# Mutational analysis of a minibinder against an Oxalobacteraceae solute-binding protein

The starting design is a 64-residue minibinder that lays its N-terminal loop and first helix against the target, a solute-binding protein family 3/N-terminal domain-containing protein from Oxalobacteraceae.

Target sequence: MSFTRHLLAVILLSSKTLFASELVMAISNGSGMPMTDIRDEQLRGGILKELGDALGAQLHLQPRYLVLPRTRVEGALLRGHADLLCDLRPEWLDNQTFLWTDAIISNRMIVAMRRETPAPTSLDAIAGLRVGTVRGYRYPEVAHLQLQILRDNAANDSQNLEKLLLGRFDLIFTNRIYFDYQRKVHPERARLADHNLKITDFDTFCAVPARGKLGIEELNRAIAALKARGTIQSILARYRPHEPH

Starting binder sequence: MVDYKAMSPRRRQLVDAKFELEDAQNMLEEARAGGDEDDEAEAEEARLEREIARLERLIAQHGE

Co-folded model of the target and the binder:
Amino acid sequence: MSFTRHLLAVILLSSKTLFASELVMAISNGSGMPMTDIRDEQLRGGILKELGDALGAQLHLQPRYLVLPRTRVEGALLRGHADLLCDLRPEWLDNQTFLWTDAIISNRMIVAMRRETPAPTSLDAIAGLRVGTVRGYRYPEVAHLQLQILRDNAANDSQNLEKLLLGRFDLIFTNRIYFDYQRKVHPERARLADHNLKITDFDTFCAVPARGKLGIEELNRAIAALKARGTIQSILARYRPHEPH
Amino acid sequence: MVDYKAMSPRRRQLVDAKFELEDAQNMLEEARAGGDEDDEAEAEEARLEREIARLERLIAQHGE
């Protein structure tokens, strides 16, 4: 009699762990540091892992990361294989069926260069020049320049930077978060310019499916809580070339 | 510092072919993950592998 009661108590205590729900974030394997550290097809670190972990903690959900090719992340969200896809702008997608969170990350699109290259005086001054770009990336704020520059596509951000350092071209389109990280950690960081030319400031968001299990209002409340505590700022500051203090 | 503009024309062609090969391989990885084929990217990969091998032989033969 006593033995049977103890067995039932153990079984009942363990059943509470079955109610933990997941927060599934889709992750493009085409992104890299500082946004993602992907090794062996698993997300191991970076801004998006820290964001997903913080959101999971705030929402009382277990974070899980679904690493996919860039071309597959949108479909996974549409088919309900993921709950969330972050570091996006609506302008970068053709599909408009998603709900979008409040802004999470502020970024800047820039013309970047090596240290010895003087900054162009304006965006119009780059006309006729060879400019490093990334295949499949959209540059809507400089669409008029796409016909006026010699666009030289790279496979990804890393190859674009490698070509810049090699001297294939003197100018690239990139974002401030990526380039500032490279100015912190790249073996040749002394060759990367501190100066740049602003293309635009922009925010990035998370997309969620309209009929998914994750409510947009609850998610926005979690984002607001993280912002109010300075969590998002602290995450981003970890990857900048200079720390305050 | 490596200077692309200071390379011989043949070394620049080799460097460019290696970048193009990386791009073709990325396109193939994306197609395969979707269960698709990309015959143009496969042909380009094979062409670039042959071109790289040819350029490496010529560079070695001429002491470039």
């Amino acid at each position: 009699m006593s033995f049977t009661r103890h067995l039932l108590a153990v079984i009942l205590l363990s059943s509470k762990t079955l109610f933990a729900s997941e927060l599934v974030m889709a992750i493009s394997n085409g992104s890299g540091m500082p946004m993602t550290d992907i090794r062996d097809e698993q997300l191991r670190g970076g801004i998006l892992k820290e964001l997903g972990d913080a959101l999971g903690a705030q929402l009382h959900l277990q974070p899980r990361y679904l690493v996919l090719p860039r071309t597959r992340v949108e479909g996974a969200l549409l088919r309900g294989h993921a709950d969330l896809l972050c570091d996006l702008r609506p302008e970068w997608l053709d599909n408009q069926t998603f709900l979008w969170t409040d802004a999470i990350i502020s970024n800047r699109m820039i013309v970047a260069m090596r240290r010895e290259t003087p900054a162009p005086t304006s965006l119009d001054a780059i006309a006729g020049l060879r400019v490093g770009t990334v295949r499949g990336y959209r540059y809507p704020e400089v669409a008029h320049l796409q016909l006026q520059i010699l666009r030289d596509n790279a496979a990804n951000d890393s190859q674009n930077l490698e070509k810049l350092l090699l001297g294939r071209f003197d100018l690239i389109f990139t974002n401030r978060i990526y380039f500032d990280y490279q100015r912190k950690v790249h073996p040749e960081r002394a060759r990367l310019a501190d100066h740049n030319l602003k293309i635009t400031d922009f925010d990035t968001f998370c997309a969620v499916p309209a009929r998914g299990k994750l409510g947009i209002e609850e998610l926005n409340r979690a984002i607001a809580a993280l912002k109010a505590r300075g969590t998002i700022q602290s995450i981003l500051a970890r990857y900048r070339p200079h720390e305050p203090h | 510092m490596v200077d692309y503009k200071a390379m011989s024309p043949r070394r620049r062609q080799l460097v460019d072919a290696k970048f193009e090969l990386e791009d073709a391989q990325n396109m193939l990885e994306e197609a395969r993950a979707g269960g698709d084929e990309d015959d143009e990217a496969e042909a380009e990969e094979a062409r670039l592998e042959r071109e790289i091998a040819r350029l490496e032989r010529l560079i070695a033969q001429h002491g470039e």

In the binder's loop, Tyr4 and Met7 meet target Leu166. Along its helix, Phe19 lies against the target helix spanning Gln159 to Leu166, while Asp16, Asp23 and Asp36 pair with target Arg168, Arg135 and Arg72, respectively.

All structures and binding outcomes here are computed, not measured. Each step mutates the best design so far and is compared with it.

## Step 1: Tyr4Glu + Asp36Asn

Tyr4Glu + Asp36Asn is expected to reduce affinity greatly. Binder Tyr4 rests against target Leu166, Gly167 and Arg168, and Asp36 forms a salt bridge with target Arg72. The mutations remove both the aromatic ring and that charge pair, and the variant cannot be placed reliably. Either loss could be responsible, and the starting design is retained.

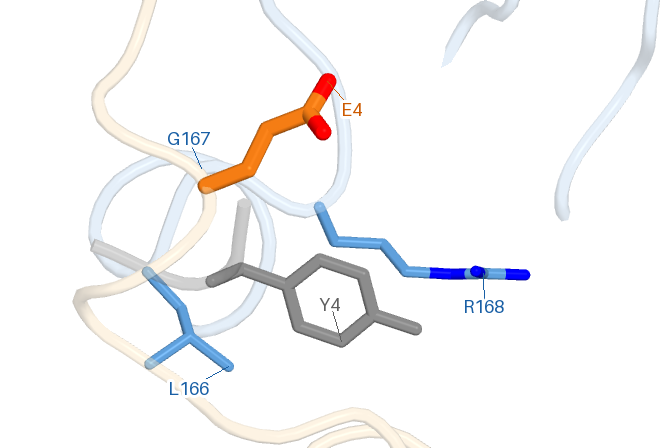
Tyr4Glu overlaid on the earlier pose, with the old side chain gray, the new one orange, and target Leu166, Gly167 and Arg168 blue. In every panel, a dashed line is a polar contact in that particular model; the text counts only contacts that most of the models share.

## Step 2: Asp3Met

Asp3Met is expected to enhance affinity and is carried forward. In the binder's loop, aspartate only grazes target Leu166, whereas methionine settles against both Leu166 and target Arg114. A longer, nonpolar side chain probably covers the leucine and the hydrocarbon portion of the arginine better than a short carboxylate can.

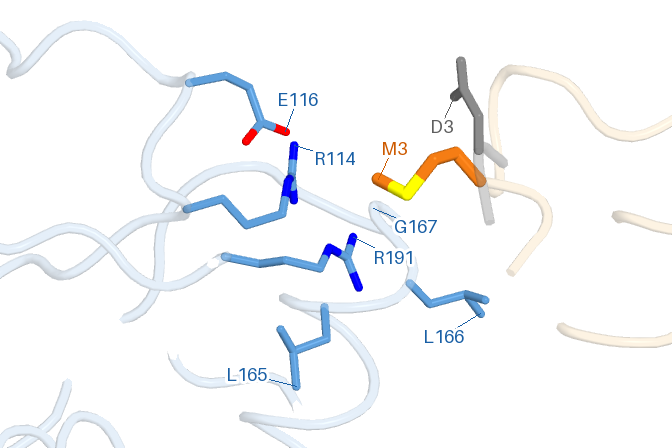
Asp3Met with target Arg114, Leu166 and their neighbors.

## Step 3: Met3Thr + Lys5Asn

Reduced affinity is expected from Met3Thr + Lys5Asn, so neither is kept. Threonine gives up methionine's contact with target Arg114 and scarcely reaches target Leu166. Binder Asn5 loses the lysine's salt bridge to target Asp170 and only brushes target Gly167. Both shorter side chains engage less of the surface, but their contributions cannot be separated.

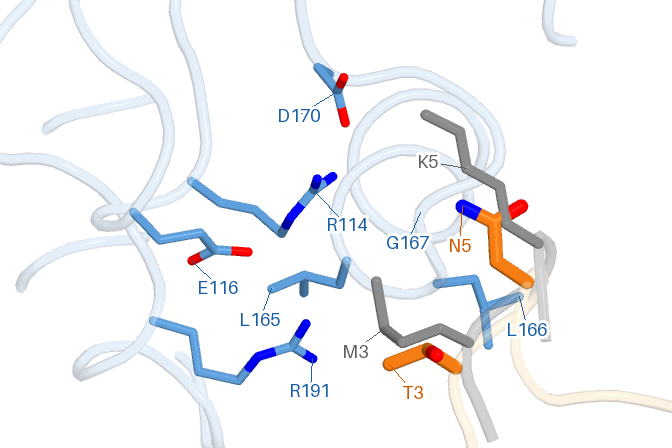
Met3Thr + Lys5Asn near target Arg114, Leu166, Gly167 and Asp170.

## Step 4: Tyr4His + Glu22Thr

Tyr4His + Glu22Thr is expected to reduce affinity sharply and is discarded. Histidine offers a smaller, more polar ring where tyrosine covers target Leu166 to Arg168. In the binder's helix, threonine replaces a glutamate that hydrogen-bonds to target Gln159. No dependable binding arrangement emerges, leaving the new contacts unknown.

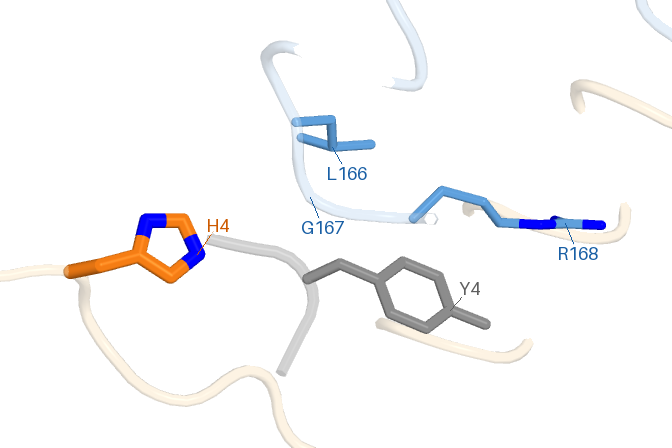
Tyr4His overlaid on the earlier pose, beside target Leu166, Gly167 and Arg168.

## Step 5: Glu22Lys

Glu22Lys leaves predicted affinity essentially unchanged, and glutamate stays. Lysine lies against target Gln159 instead of hydrogen-bonding to it. Elsewhere, binder Glu29 loses its proximity to the like-charged target Glu41, and binder Glu30 loses contact with target Pro69. These shifts may offset one another, but position 22 appears not to need a negative charge.

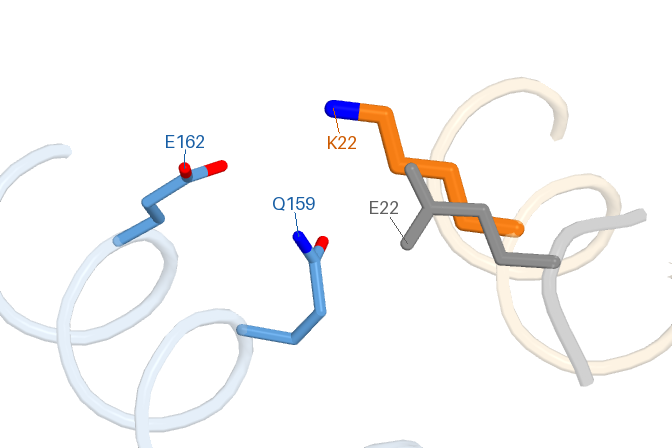
Glu22Lys beside target Gln159 and Glu162.

## Step 6: Phe19His + Ala31Gln

A large reduction in affinity is expected for Phe19His + Ala31Gln, which is set aside. Binder Phe19 nestles among target Gln159, Glu162, Lys163 and Leu166, while Ala31 hardly reaches target Arg72. The variant has no trustworthy placement. A polar ring at position 19 is the likelier cause, although this pair does not isolate it.

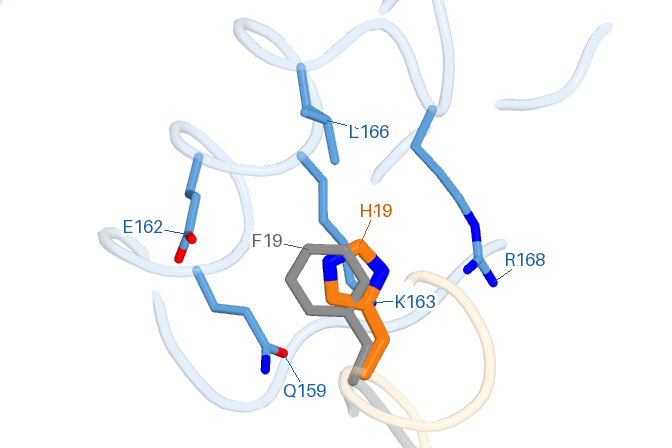
Phe19His overlaid on the earlier pose, among target Gln159, Glu162, Lys163 and Leu166.

## Step 7: Phe19Leu

Phe19Leu is expected to reduce affinity greatly and is not adopted. Leucine still touches target Gln159 and Lys163, with a backbone hydrogen bond to the former, but loses target Glu162 and Leu166. A new contact between binder Asn26 and target Ala155 does not compensate. Hydrophobicity alone seems insufficient here: the site probably needs the breadth of the phenyl ring.

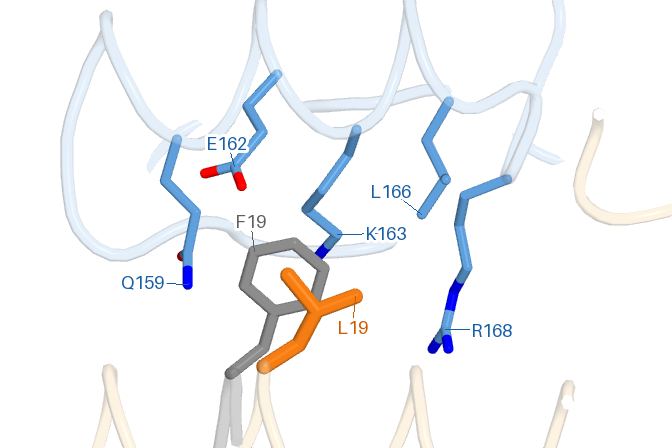
Phe19Leu with target Gln159, Glu162, Lys163 and Leu166.

## Step 8: Ala6Asp + Asn26Gln

Together, Ala6Asp + Asn26Gln are expected to enhance affinity, and both are kept. Binder Asn26 only skims target Ala155. Glutamine, one methylene longer, rests on that alanine and hydrogen-bonds to its backbone and to target Asn156. Binder position 6 makes no persistent contact in either form, and neighboring Lys5 loses its salt bridge to target Asp170. Glutamine's reach is a plausible explanation, but it is not tested alone.

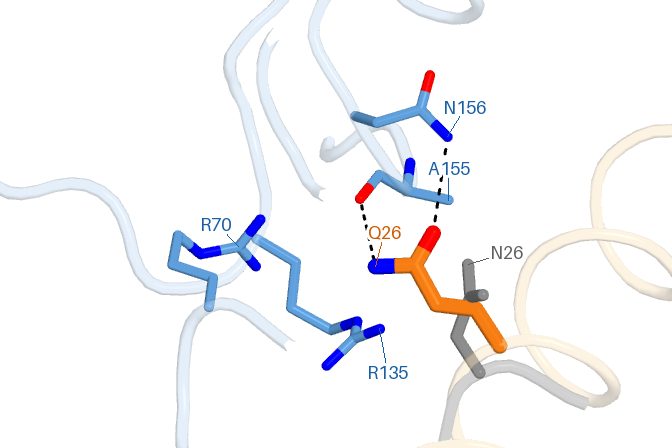
Asn26Gln near target Arg135, Ala155 and Asn156.

## Step 9: Asp36Gly

Little change in affinity is expected from Asp36Gly, so aspartate remains. Although binder Asp36 pairs with target Arg72 in the starting design, that contact is marginal in the best design so far. Glycine makes no lasting contact, and there is apparently little left to lose.

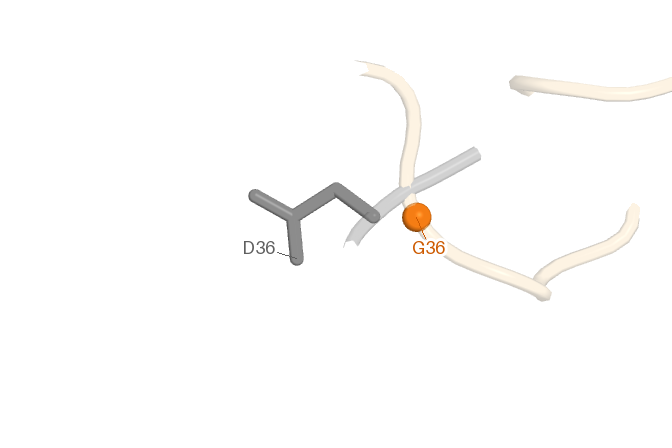
Asp36Gly, with the old binder overlaid on the new pose and no target residue close enough to draw.

## Step 10: Tyr4Val

Tyr4Val is expected to reduce affinity severely and is rejected. Valine preserves the backbone-to-backbone hydrogen bond with target Leu166 and still touches it and Arg168, but loses target Gly167. Among other shifts, binder Met7 and Asp23 no longer lie against target Leu166 and Arg135, respectively, while binder Met1 and Glu22 gain contacts. The backbone bond therefore seems insufficient without the large ring, which may also position the surrounding loop.

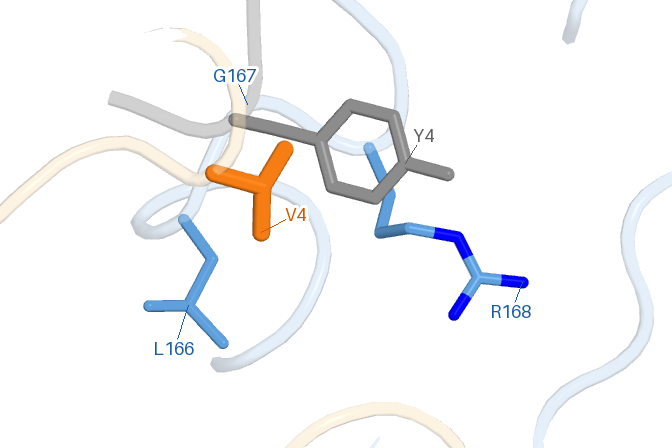
Tyr4Val beside target Leu166, Gly167 and Arg168.

## Step 11: Met3Gln + Asp16Leu + Phe19His + Glu30Asp

The combination Met3Gln + Asp16Leu + Phe19His + Glu30Asp is expected to reduce affinity greatly and is dropped. It makes two partners of target Leu166 more polar, removes the charge paired with target Arg168, and shortens the acid that reaches target Arg135. The resulting complex is too uncertain to apportion the loss.

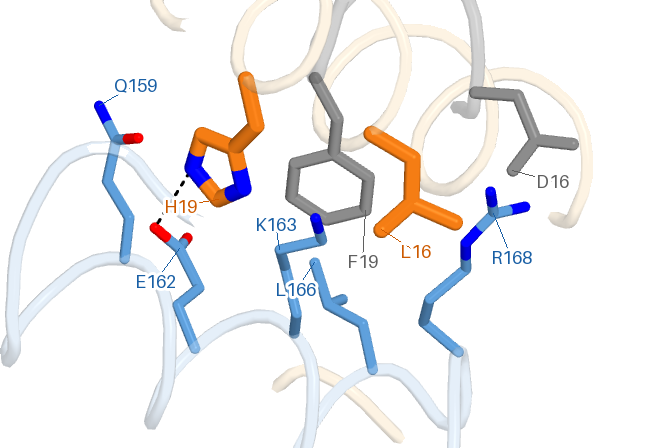
Phe19His and Asp16Leu with target Gln159, Lys163, Leu166 and Arg168.

## Step 12: Ala31Ser

With Ala31Ser, affinity is expected to stay about the same, and alanine is retained. Both small side chains make only glancing contact with target Arg72. The added hydroxyl apparently finds no useful partner at this edge of the interface.

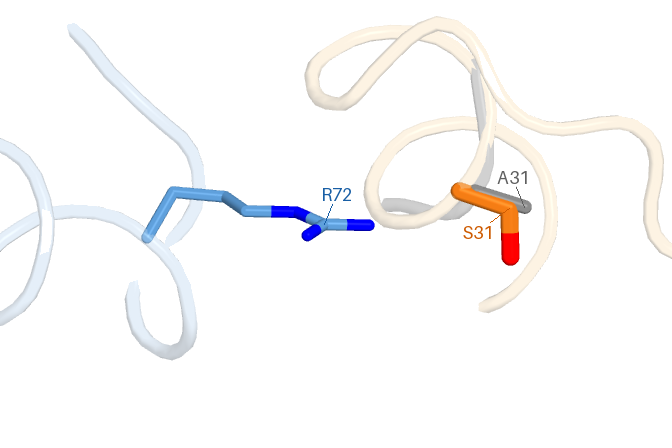
Ala31Ser beside target Arg72.

## Step 13: Met7Arg + Phe19Arg + Glu30Gly + Asp36Tyr

Met7Arg + Phe19Arg + Glu30Gly + Asp36Tyr is expected to reduce affinity steeply, and none is kept. Arginines replace two nonpolar partners of target Leu166, glycine removes the salt bridge to target Arg135, and tyrosine replaces a peripheral acid. The variant cannot be positioned with confidence. Lost packing and repulsion from target Lys163 and Arg168 may both contribute.

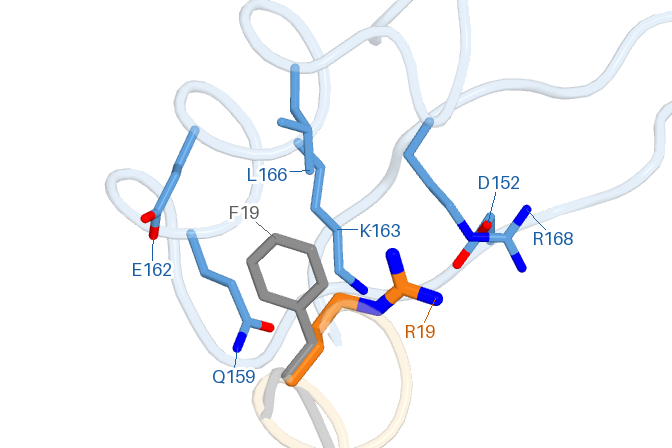
Phe19Arg overlaid on the earlier pose, near target Gln159, Glu162, Lys163, Leu166 and Arg168.

## Step 14: Arg11Gln + Glu20Gln + Gly35Arg + Glu40Asp

Enhanced affinity is expected from Arg11Gln + Glu20Gln + Gly35Arg + Glu40Asp, and all four are carried forward. None of these positions, three in the first helix and one in a loop, holds a target contact before or after, so direct contacts do not explain the result. However, the unchanged binder Glu37 gains salt bridges to target Arg72 and Arg79. The mutations may act indirectly by adjusting this end of the helix, though none can be credited individually.

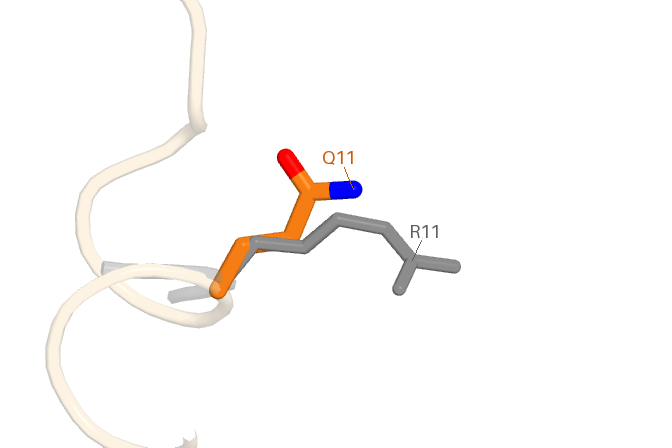
Arg11Gln, with no target residue close enough to draw.

## Step 15: Glu30Val

Glu30Val is expected to reduce affinity, so glutamate stays. Valine keeps the contact with target Pro69 and the backbone hydrogen bond with target Arg72, but loses target Thr71 and the salt bridge to target Arg135. Binder Asp23 also loses its packing against target Arg135 and Ala155. A long acidic side chain seems to suit this position because it supplies both surface contact and a countercharge.

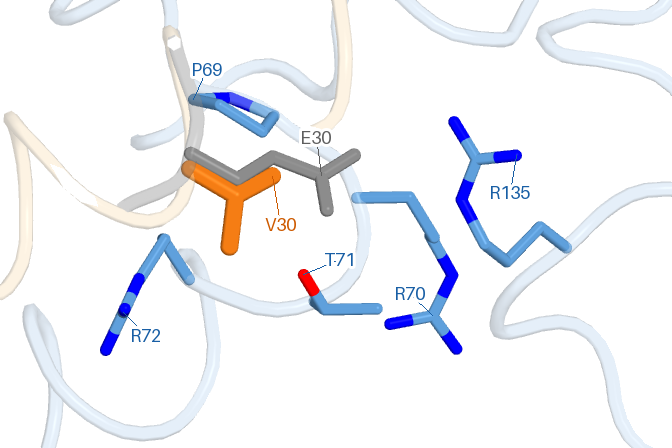
Glu30Val with target Pro69, Thr71, Arg72 and Arg135.

## Step 16: Glu30Gln + Ala31Arg

The pair Glu30Gln + Ala31Arg is expected to reduce affinity and is not retained. Glutamine nearly matches glutamate in shape, yet like valine it loses target Thr71 and the salt bridge to target Arg135. Binder Arg31, like alanine, only brushes target Arg72. This supports a role for the negative charge at position 30, although an added positive charge near Arg72 could also matter.

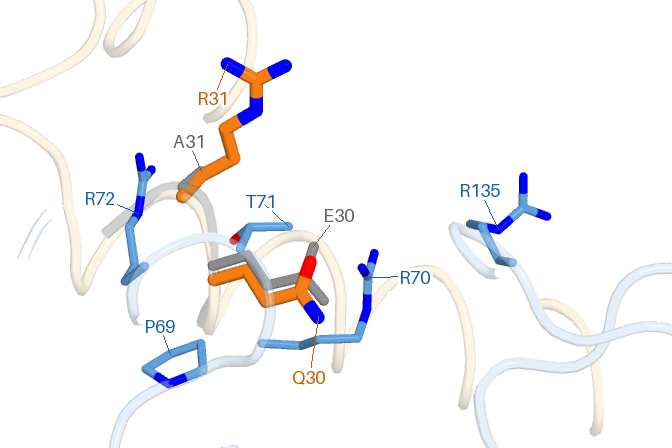
Glu30Gln + Ala31Arg near target Pro69, Thr71, Arg72 and Arg135.

## Step 17: Phe19Met + Glu29Ala

Greatly reduced affinity is expected with Phe19Met + Glu29Ala, which is discarded. Methionine keeps the backbone hydrogen bond with target Gln159 but lies against only target Lys163. Alanine removes a like-charge approach to target Glu41, along with a hydrogen bond to target Asn29 and contact with target Pro69. The thinner packing at position 19 echoes Phe19Leu, but either mutation may contribute.

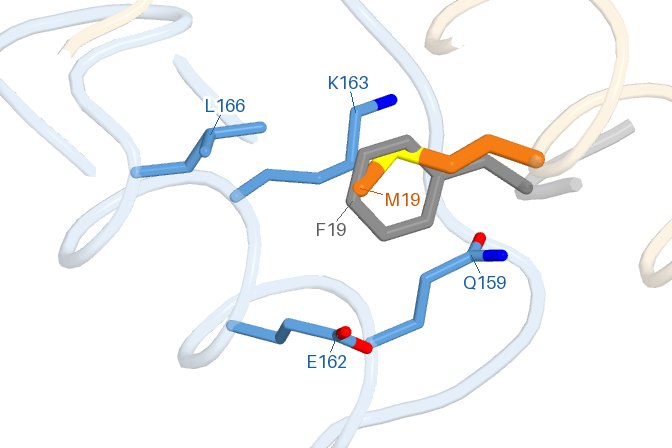
Phe19Met among target Gln159, Glu162, Lys163 and Leu166.

## Step 18: Tyr4Ser + Asp16Asn + Ala33Ile + Glu37Trp

Tyr4Ser + Asp16Asn + Ala33Ile + Glu37Trp is expected to reduce affinity sharply and is set aside. It removes the loop's aromatic ring, eliminates the charges paired with target Arg168, Arg72 and Arg79, and adds bulk where alanine meets target Pro69 and Arg72. Without a reliable model of the complex, these effects cannot be disentangled.

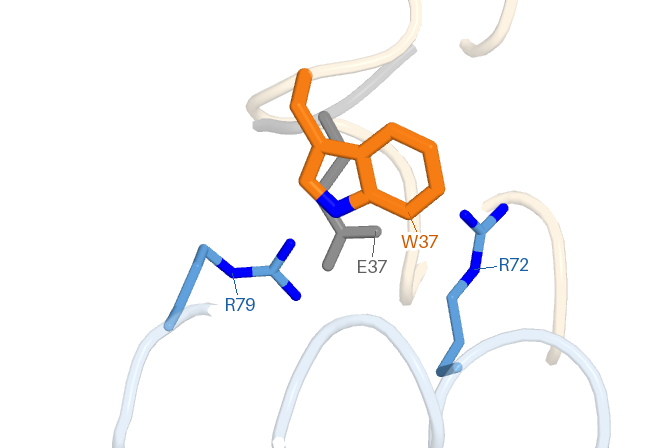
Glu37Trp overlaid on the earlier pose, beside target Arg72 and Arg79.

## The final design

The best design overall comes from step 14 and carries Asp3Met + Ala6Asp + Arg11Gln + Glu20Gln + Asn26Gln + Gly35Arg + Glu40Asp. Together these are expected to enhance affinity greatly over the starting design, and the interface is predicted with confidence.

Final binder sequence: MVMYKDMSPRQRQLVDAKFQLEDAQQMLEEARAGRDEDDDAEAEEARLEREIARLERLIAQHGE

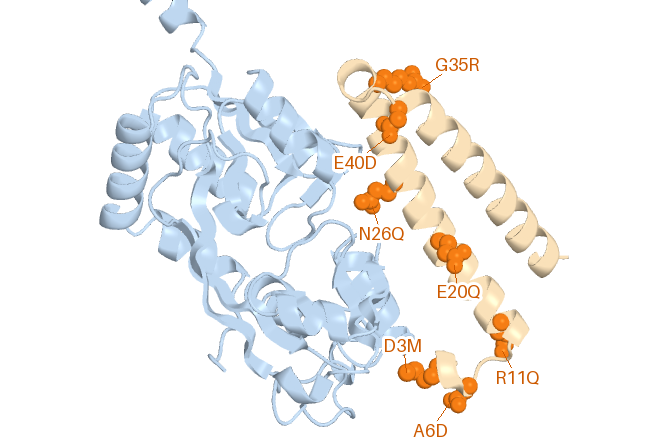
The final complex, with the target pale blue, the binder pale orange, and side chains that differ from the start as orange spheres.

## What this target wants from a binder

The predictions favor two aromatic anchors around target Leu166: binder Tyr4 in the loop and Phe19 in the helix. Every replacement tried at either position comes with a large predicted loss, and Tyr4Val and Phe19Leu show this in isolation. Methionine at binder position 3 extends the nonpolar cluster, which also includes Met7, toward target Arg114.

Along the helix, the predictions favor acids facing the target's arginines: binder Asp16 with Arg168, Asp23 and Glu30 with Arg135, and Glu37 with Arg72 and Arg79. The evidence is most direct for Glu30. Binder Gln26, favored as part of a pair, supplies the reach to hydrogen-bond with target Ala155 and Asn156.

Binder positions 22, 31 and 36 tolerate the single mutations tried. The changes to avoid, according to the predictions, are replacing either anchor with a smaller, non-aromatic or charged side chain, and removing the negative charge at position 30.